Substitutions in an antibody Fv against an ERCC4 domain-containing protein

Target, an ERCC4 domain-containing protein from a Deltaproteobacteria bacterium: MNTSNEKITIIIDTREQLPYRFPHPTLRKALPAGDYSLLGYESKMALERKTKADAYGTIGKGRSRFVVELERLATYDYAAIIVESSLSDFLKPPPRSKLHPKSAINSLIAWSIRYNISVFFTDNRTLGQTVALRLLEKYWKGQQHHIK

Starting Fv, heavy and light variable domains: VH: EVQLVESGPALVKPTQTLTLTCSFSGFSLSDKGFAASWIRQPPGKALEWLALIQNFRNNDYITYSSSLKTRLTISKDTSKSQVVLTMTNMDPVDTATYYCARLGTDEDPWFRRFALWGRGTLVTVSS VL: QPVLTQPPSASGTPGQRVTISCSGSSSNIEDNFISWYQQVPGTAPKLLIYGDNKRPSGVPDRFSGSKSATSASLAISGLQSEDEADYYCAARVVDDDVYWVFGGGTKLTVL

The predicted pose of the binder on its target:
């Protein structure tokens, strides 16, 4: 049984080029899946961050590679995808995308059910950061109660 | 020392239902990310994928070969360490060696591939 | 639907390099991960290559995999008599669902 400390430490995946900024200690570390997690929970909780353009690219051309990640996340206690777009804006495909917006949203919906993954449309990066922070804090706090 | 052993009838009559069992030893079917498939090979012919079962946190994900999916059912019994394939309405063209396979290993468990195979069991469909 | 095409046979002499191709559409090859299997007659298949070019522990480094938009290749350098076997490519295809497709197989003869 791990004796948990009272302080949260956020893990930022080494591949995240422009990471969110958090008011907690952070550590850069390669994650098995996702962009953000918590120290001691790297295989139990993860958040995936996507811009609209990133989402269209991964749902379309990058689909097989992303499903490998989703299959891993489906074994975690909690996983979420943060899309830095409103839902209505997400239905307007990025320039030069060949992926139909109905296909893009239907894939995210199907995956949320198949892989038990939360999907948040956070309008923009600033709100994406806020949602990410709150998800990490709430998960961490919930794990402290189970440990006691 | 994970081992997979297929079992089932060697001979089936046309129209009958085939039930095959894959027994796992040295491994728990409740482990996170467990996945298994059935693959068949008619004598002298190519491998043909039949079905996939994947273990997620709260549910299983199951897929079938599109040409055979109305005839196939895959399931698992964690308490018996078994994966079961049922195939209805057997026909002589279904004569094949049937293999079970585990997808993934502790080495790179998230890249799906048929990492470990059973020895196979020959099923002959004949009147 | 998805078809992976392999030459039915290939041959080489000990010490040579042999390549086996696996052809298909870009939706079958470029967009998906490819794996390769060796089957010695009378035995179950054995994994050689996965994730296009990854080699599992215990597989000699003379086996290698590569991929382009419409073709994947298995290369065997320093060919040995025990390499005589059937070789299959497979794709893990992601569409609405996840499924698998095998190539037709290539019989490799070591002369």
């Amino acid at each position: 049984m791990n004796t948990s400390n009272e302080k949260i430490t956020i893990i930022i995946d080494t591949r995240e080029q422009l990471p969110y900024r958090f008011p907690h200690p952070t550590l850069r570390k390669a994650l098995p899946a996702g962009d953000y997690s918590l120290l001691g929970y790297e295989s139990k909780m993860a958040l995936e961050r996507k811009t609209k353009a990133d989402a269209y690219g991964t749902i379309g051309k990058g689909r097989s590679r992303f499903v490998v990640e989703l299959e891993r996340l489906a074994t975690y206690d909690y996983a979420a995808i943060i899309v830095e777009s409103s839902l209505s804006d997400f239905l307007k495909p990025p320039p030069r995308s060949k992926l139909h917006p109905k296909s893009a949203i239907n894939s995210l919906i199907a995956w949320s059910i198949r892989y038990n993954i939360s999907v948040f449309f956070t309008d923009n990066r600033t709100l994406g950061q806020t949602v990410a922070l709150r998800l990490l804090e709430k998960y961490w706090k919930g794990q402290q109660h189970h440990i006691k | 020392e994970v081992q997979l052993v297929e079992s089932g009838p060697a001979l089936v009559k046309p129209t009958q239902t085939l039930t095959l069992t894959c027994s796992f030893s040295g491994f728990s079917l409740s482990d996170k990310g467990f996945a298994a498939s059935w693959i068949r090979q008619p004598p002298g012919k190519a491998l043909e994928w039949l079905a996939l079962i994947q273990n997620f946190r709260n549910n299983d994900y199951i897929t079938y070969s599109s040409s055979l999916k109305t005839r196939l059912t895959i399931s698992k019994d964690t308490s018996k360490s078994q994966v079961v394939l049922t195939m209805t309405n057997m026909d002589p063209v279904d004569t094949a060696t049937y293999y079970c396979a585990r997808l993934g290993t502790d080495e790179d468990p998230w890249f799906r591939r048929f990492a470990l195979w059973g020895r196979g069991t020959l099923v002959t469909v004949s009147s | 639907q998805p078809v992976l095409t392999q030459p039915p046979s290939a041959s080489g002499t000990p010490g040579q390099r042999v390549t086996i191709s696996c052809s298909g559409s870009s939706s079958n090859i470029e967009d998906n991960f490819i794996s390769w299997y060796q089957q010695v007659p009378g035995t179950a298949p054995k994994l050689l290559i996965y994730g296009d070019n990854k080699r599992p522990s215990g597989v000699p480094d003379r086996f290698s995999g590569s991929k382009s938009a419409t073709s994947a290749s298995l290369a065997i350098s320093g060919l040995q008599s025990e390499d005589e076997a059937d070789y299959y490519c497979a794709a893990r295809v992601v569409d609405d669902d996840v499924y698998w497709v095998f190539g037709g197989g290539t019989k490799l003869t070591v002369l």

The site is mostly helical, comprising target residues from K61 to T75 and I113 to Y115, with Y76, D77 and N116 in loops. At the start, the light chain faces target K61 to V68, heavy CDR-H2 lies against target A74 to D77, and both chains reach target E71 and R114. Numbering is sequential along each chain, not a standard antibody scheme.

All structures and binding outcomes here are computational predictions, not measured results. Each mutant is made from, and compared with, the best design so far, called the reference.

1. Q: Are heavy G33→K and light V98→H together expected to enhance or reduce affinity?

A: Neither, so the reference stays. Heavy G33 in CDR-H1 only grazes target T75, and lysine finds no steady partner. Light H98 in CDR-L3 brushes target V67 and E71, as valine does, and also R114 and Y115. Elsewhere, heavy W110 gains packing on target E71, while backbone hydrogen bonds to target A74 and R63 disappear, as does the salt bridge from light D97 to target R114. The contacts do not explain why these losses cost so little.

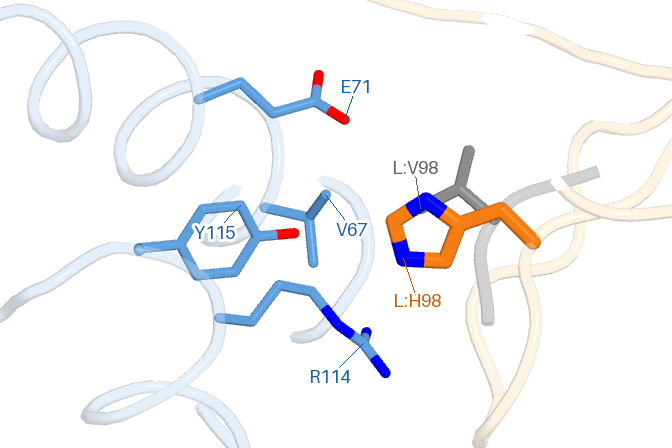
Light V98→H beside target V67, E71, R114 and Y115, with the old side chain gray, the new one orange and target residues blue. Only one of the repeated predictions is pictured each time, with dashes for its possible hydrogen bonds; the text goes by what most predictions agree on, which may be fewer bonds.

2. Q: Is the mutant with heavy N58→F and light D95→S predicted to retain less affinity than the reference?

A: No, it is predicted to hold more, and both substitutions enter the reference. Heavy N58 in CDR-H2 hardly reaches target N116, whereas phenylalanine packs against it. Light 95 in CDR-L3 hydrogen-bonds through its backbone to target R63 as either residue. Light D31 and N32 lose their hydrogen bonds to target S64. The ring's broader surface is a plausible source of the gain, though removing the aspartate's charge may also contribute.

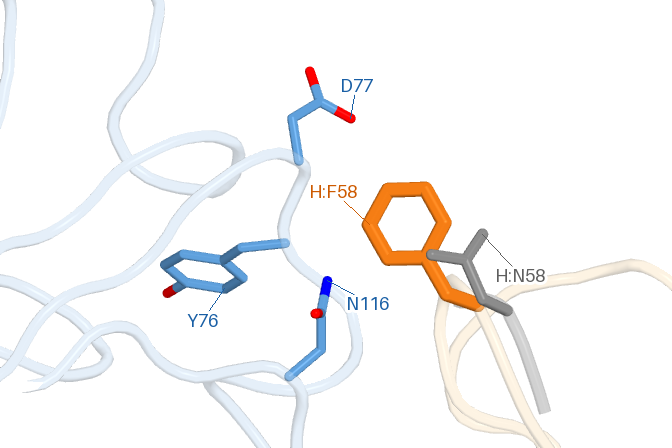
Heavy N58→F with target Y76, D77 and N116.

3. Q: Is the interaction likely to be reinforced by heavy D60→E and light D31→E?

A: No, it is likely left as is, and neither substitution is kept. Heavy 60 in CDR-H2 has no steady target contact with either acid. Light D31 in CDR-L1 packs and forms a salt bridge with target K61, but the longer glutamate merely skims target S64. Light E30 also lets go of target K61, which suggests that pairing with this lysine adds little.

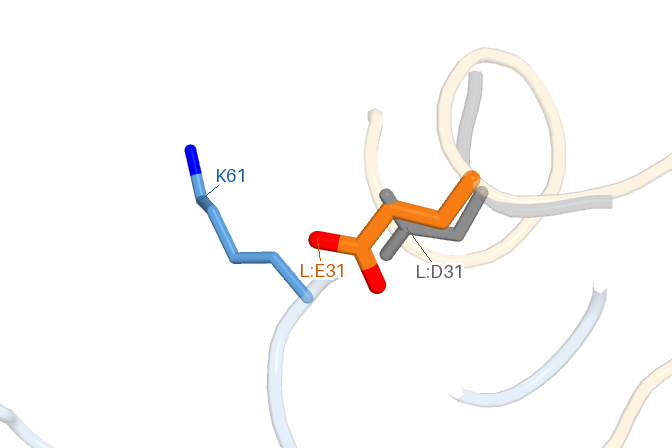
Light D31→E with target K61.

4. Q: Is the predicted effect of heavy G33→Q with heavy R57→V affinity-enhancing, affinity-reducing or affinity-neutral?

A: Strongly affinity-reducing, by prediction, so the reference stands. Heavy R57 in CDR-H2 makes a backbone-to-backbone hydrogen bond with target A74, lies along T75, Y76 and D77, and forms a salt bridge with D77. Short, uncharged valine keeps only the packing on target T75. Heavy Q33 has no steady contact, like the lysine of mutant 1, so losing the arginine is the likelier cause.

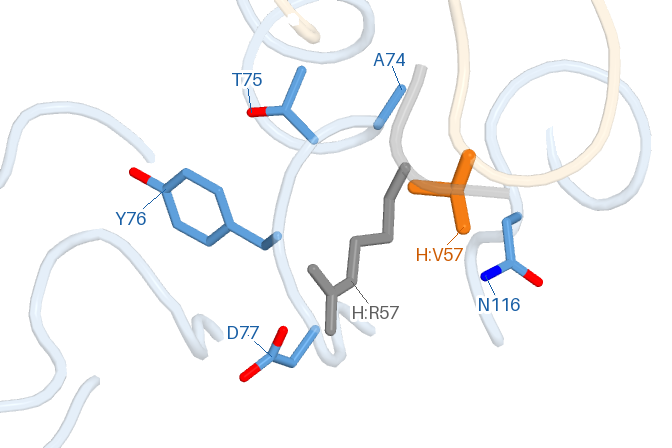
Heavy R57→V with target A74, T75, Y76, D77 and N116.

5. Q: Is the mutant with heavy R57→M and heavy F58→S modelled to bind better or worse than the reference?

A: Far worse in the model, and it is dropped. Methionine preserves the backbone bond to target A74 and the packing on T75, but loses Y76 and D77. Serine scarcely touches target N116, where phenylalanine packs. These neighboring substitutions thus strip both a charge pair and a ring from the target's loops, and their shares of the loss cannot be separated.

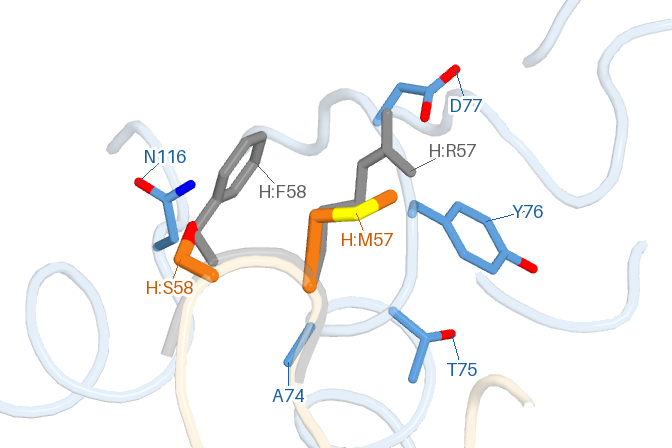
Heavy R57→M and F58→S with target A74, T75, Y76, D77 and N116.

6. Q: Are heavy Y61→L and light D97→N expected to enhance or reduce affinity?

A: They are expected to reduce it greatly, and neither is kept. Both positions meet target R114. Leucine still packs on it in place of the CDR-H2 tyrosine, but neutral asparagine in CDR-L3 cannot sustain the aspartate's salt bridge. Heavy N59 also loses its hydrogen bond to the target R114 backbone. Since mutant 1 tolerates losing the salt bridge, a broader loosening around this arginine seems the better explanation.

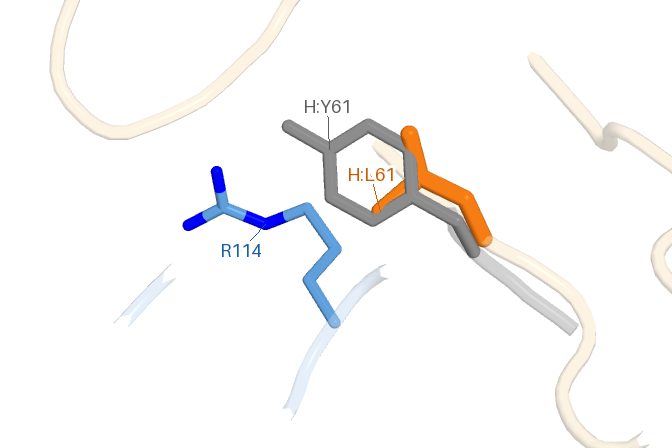
Heavy Y61→L with target R114.

7. Q: Is the mutant with heavy K32→D and light E30→I predicted to retain less affinity than the reference?

A: Yes, it is predicted to retain less, and the reference is unchanged. Heavy 32 in CDR-H1 packs on target T75 despite the charge reversal. Isoleucine in CDR-L1 has no steady contact, and the salt bridges from light 30 and 31 to target K61 vanish. Mutant 3 sheds those without penalty, so the cause may instead be the new negative charge or the hydrogen bonds lost from heavy N59 and light R92 to the target backbone.

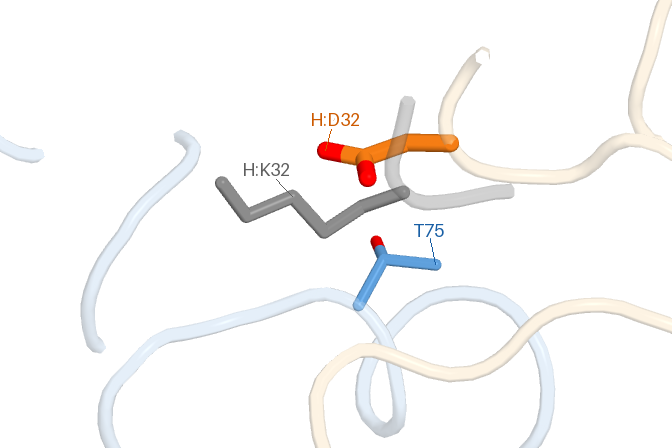
Heavy K32→D with target T75.

8. Q: Is the interaction likely to be reinforced by heavy Y61→M and heavy R112→S?

A: No, it is likely undermined, and the mutant is set aside. Methionine still packs on target R114, though without a flat ring to lay against it. Heavy R112 in CDR-H3 packs on target V68, while the small serine makes no steady contact. Either the missing ring or the lost cover over this hydrophobic valine could account for the decline.

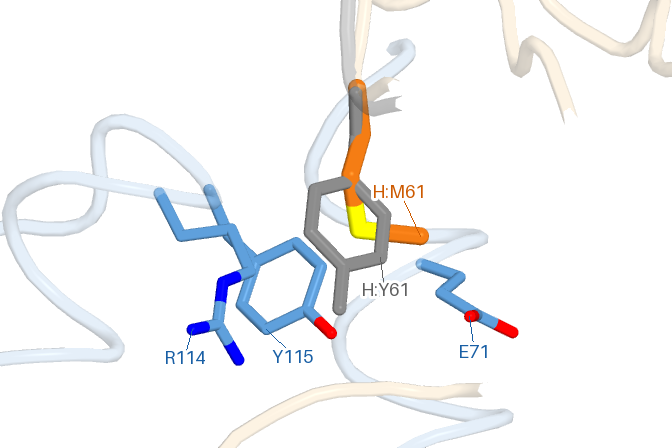
Heavy Y61→M with target E71, R114 and Y115.

9. Q: Is the predicted effect of heavy F56→R with light S95→D affinity-enhancing, affinity-reducing or affinity-neutral?

A: The prediction is sharply affinity-reducing, so the reference holds. Heavy F56 in CDR-H2 packs against target E71, A74 and Y115. Arginine keeps only A74 and adds a hydrogen bond to the target R114 backbone. Light 95, back to its starting aspartate, shifts its backbone bond from target R63 to R114, and light D97 loses its salt bridge. A flexible, charged side chain probably fills the ring's place between the helices poorly, although the reversion may share the blame.

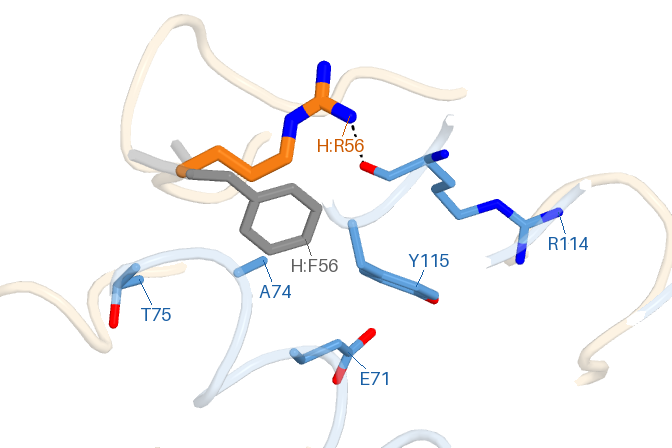
Heavy F56→R with target E71, A74, T75, R114 and Y115.

10. Q: Is the mutant with heavy R57→L and heavy Y61→F modelled to bind better or worse than the reference?

A: It is modelled to bind much worse and goes no further. Like methionine, leucine keeps target A74 and T75 but gives up Y76 and D77. Phenylalanine retains the packing on target R114 without the tyrosine hydroxyl. Heavy Q54 and F56 also lose contact with target E71. The recurring decline with uncharged residues at heavy 57 points to the arginine, without clearing the other substitution.

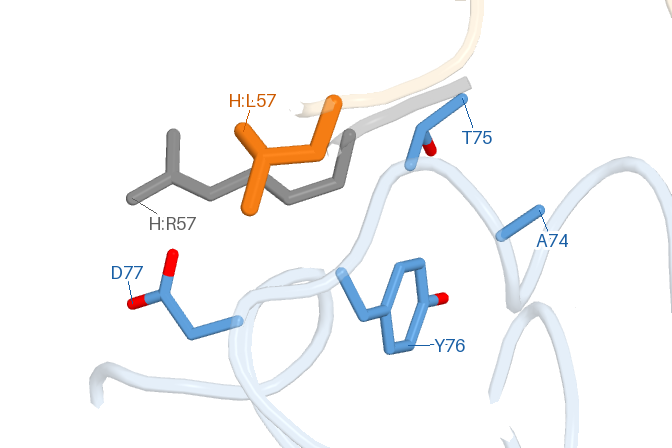
Heavy R57→L with target A74, T75, Y76 and D77.

11. Q: Are heavy D60→E and heavy R112→T expected to enhance or reduce affinity?

A: They are expected to enhance it, and this mutant becomes the reference. Heavy E60 again makes no steady target contact. Threonine, which has a methyl group that serine lacks, keeps the packing on target V68 with less bulk than arginine. Heavy Q54 gains packing on target E71, heavy W110 reaches target P32, and light N32 regains its hydrogen bond to target S64, while heavy K32 leaves target T75. A compact residue may let CDR-H3 settle better, but neither substitution is tested alone.

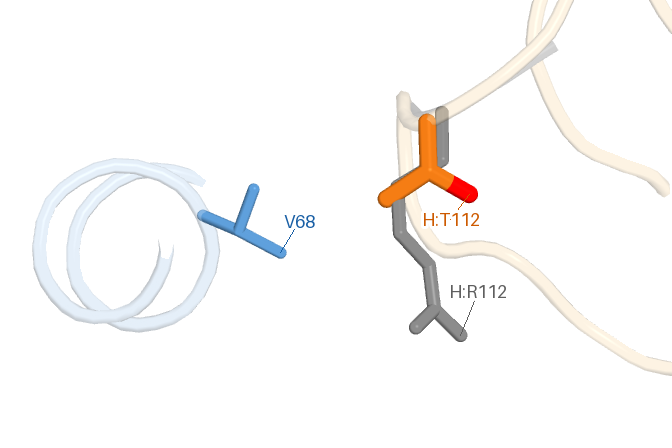
Heavy R112→T with target V68.

12. Q: Is the mutant with heavy Q54→R and heavy R57→K predicted to retain less affinity than the reference?

A: Yes, far less by prediction, so neither is adopted. In CDR-H2, heavy R54 replaces glutamine's hydrogen bond to target E71 with a salt bridge. Heavy K57 keeps both the backbone bond to target A74 and the salt bridge to D77. However, heavy W110 and T112 lose their packing on target P32 and V68. The charge pairs look favorable and do not explain the drop. Crowding by R54, or lysine's lack of a broad guanidinium group, might.

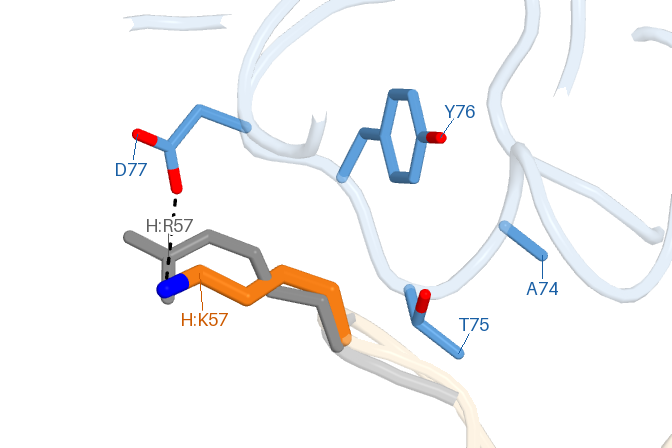
Heavy R57→K with target A74, T75, Y76 and D77.

13. Q: Is the interaction likely to be reinforced by heavy F56→L and heavy F58→K?

A: No, it is likely to be badly undermined, and both phenylalanines stay. Leucine packs on target R114 and Y115 but abandons E71 and A74. Lysine finds no steady contact where heavy F58 covers target D77 and N116, despite the nearby negative charge. Heavy N59 also loses its hydrogen bonds to the backbone of target I113 and R114. Ring shape appears to matter here beyond hydrophobicity or charge alone.

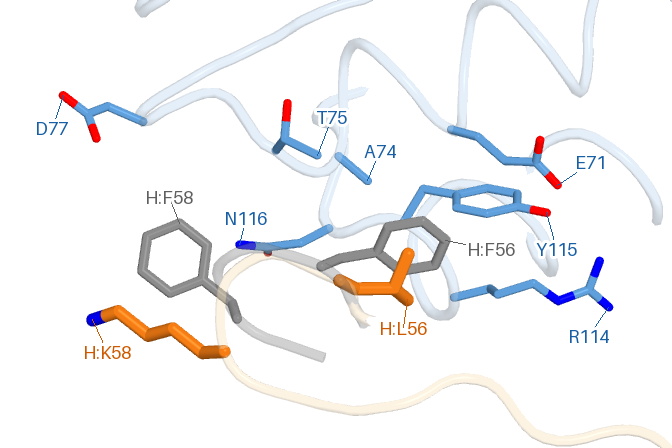
Heavy F56→L and F58→K with target E71, A74, T75, D77, R114, Y115 and N116.

14. Q: Is the predicted effect of light R92→Y with light V94→A affinity-enhancing, affinity-reducing or affinity-neutral?

A: Affinity-reducing in the model, so the reference remains. In CDR-L3, tyrosine trades the arginine's salt bridge to target E71 for a hydrogen bond and packing on V68 and E71. Alanine still packs on target S64 and V67 and adds a backbone bond to S64, but no longer reaches R63. The new contacts apparently fail to repay the lost charge pair and smaller hydrophobic surface.

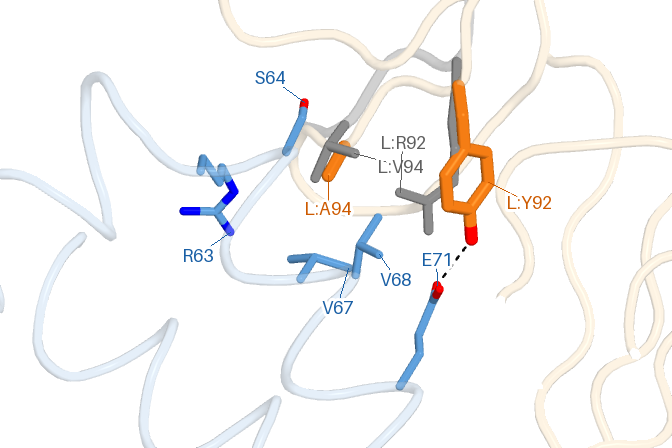
Light V94→A and R92→Y with target R63, S64, V67, V68 and E71.

The best design is mutant 11, carrying heavy N58→F, D60→E and R112→T with light D95→S. It is predicted to bind far better than the start, and its interface is modelled with confidence.

Final Fv: VH: EVQLVESGPALVKPTQTLTLTCSFSGFSLSDKGFAASWIRQPPGKALEWLALIQNFRFNEYITYSSSLKTRLTISKDTSKSQVVLTMTNMDPVDTATYYCARLGTDEDPWFTRFALWGRGTLVTVSS VL: QPVLTQPPSASGTPGQRVTISCSGSSSNIEDNFISWYQQVPGTAPKLLIYGDNKRPSGVPDRFSGSKSATSASLAISGLQSEDEADYYCAARVVSDDVYWVFGGGTKLTVL

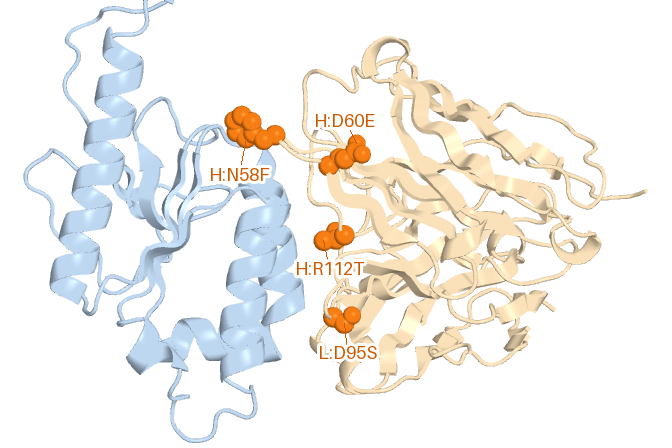
The whole final complex, with the target pale blue, the binder pale orange and side chains that differ from the start as orange spheres.

Because the substitutions come in pairs, each positional preference is an inference. The predictions favor an interface carried largely by CDR-H2: an aromatic ring at heavy 56 against target E71, A74 and Y115, arginine at heavy 57 along target A74 to D77, and another ring at heavy 58 over target D77 and N116. Target R114 is best served by heavy Y61 packing, heavy N59 hydrogen bonding and an acid at light 97. Target E71 suits neutral, polar heavy Q54 together with positive light R92. Along the same helix, the predictions favor compact, branched side chains, with heavy T112 on target V68 and light V94 on target R63, S64 and V67.

The predictions argue against replacing heavy R57, even in a mutant that keeps its charge, against removing the CDR-H2 rings, and against trimming heavy 112 or light 94 until packing is lost. They show no benefit from longer side chains at heavy 33, and little need for salt bridges to target K61.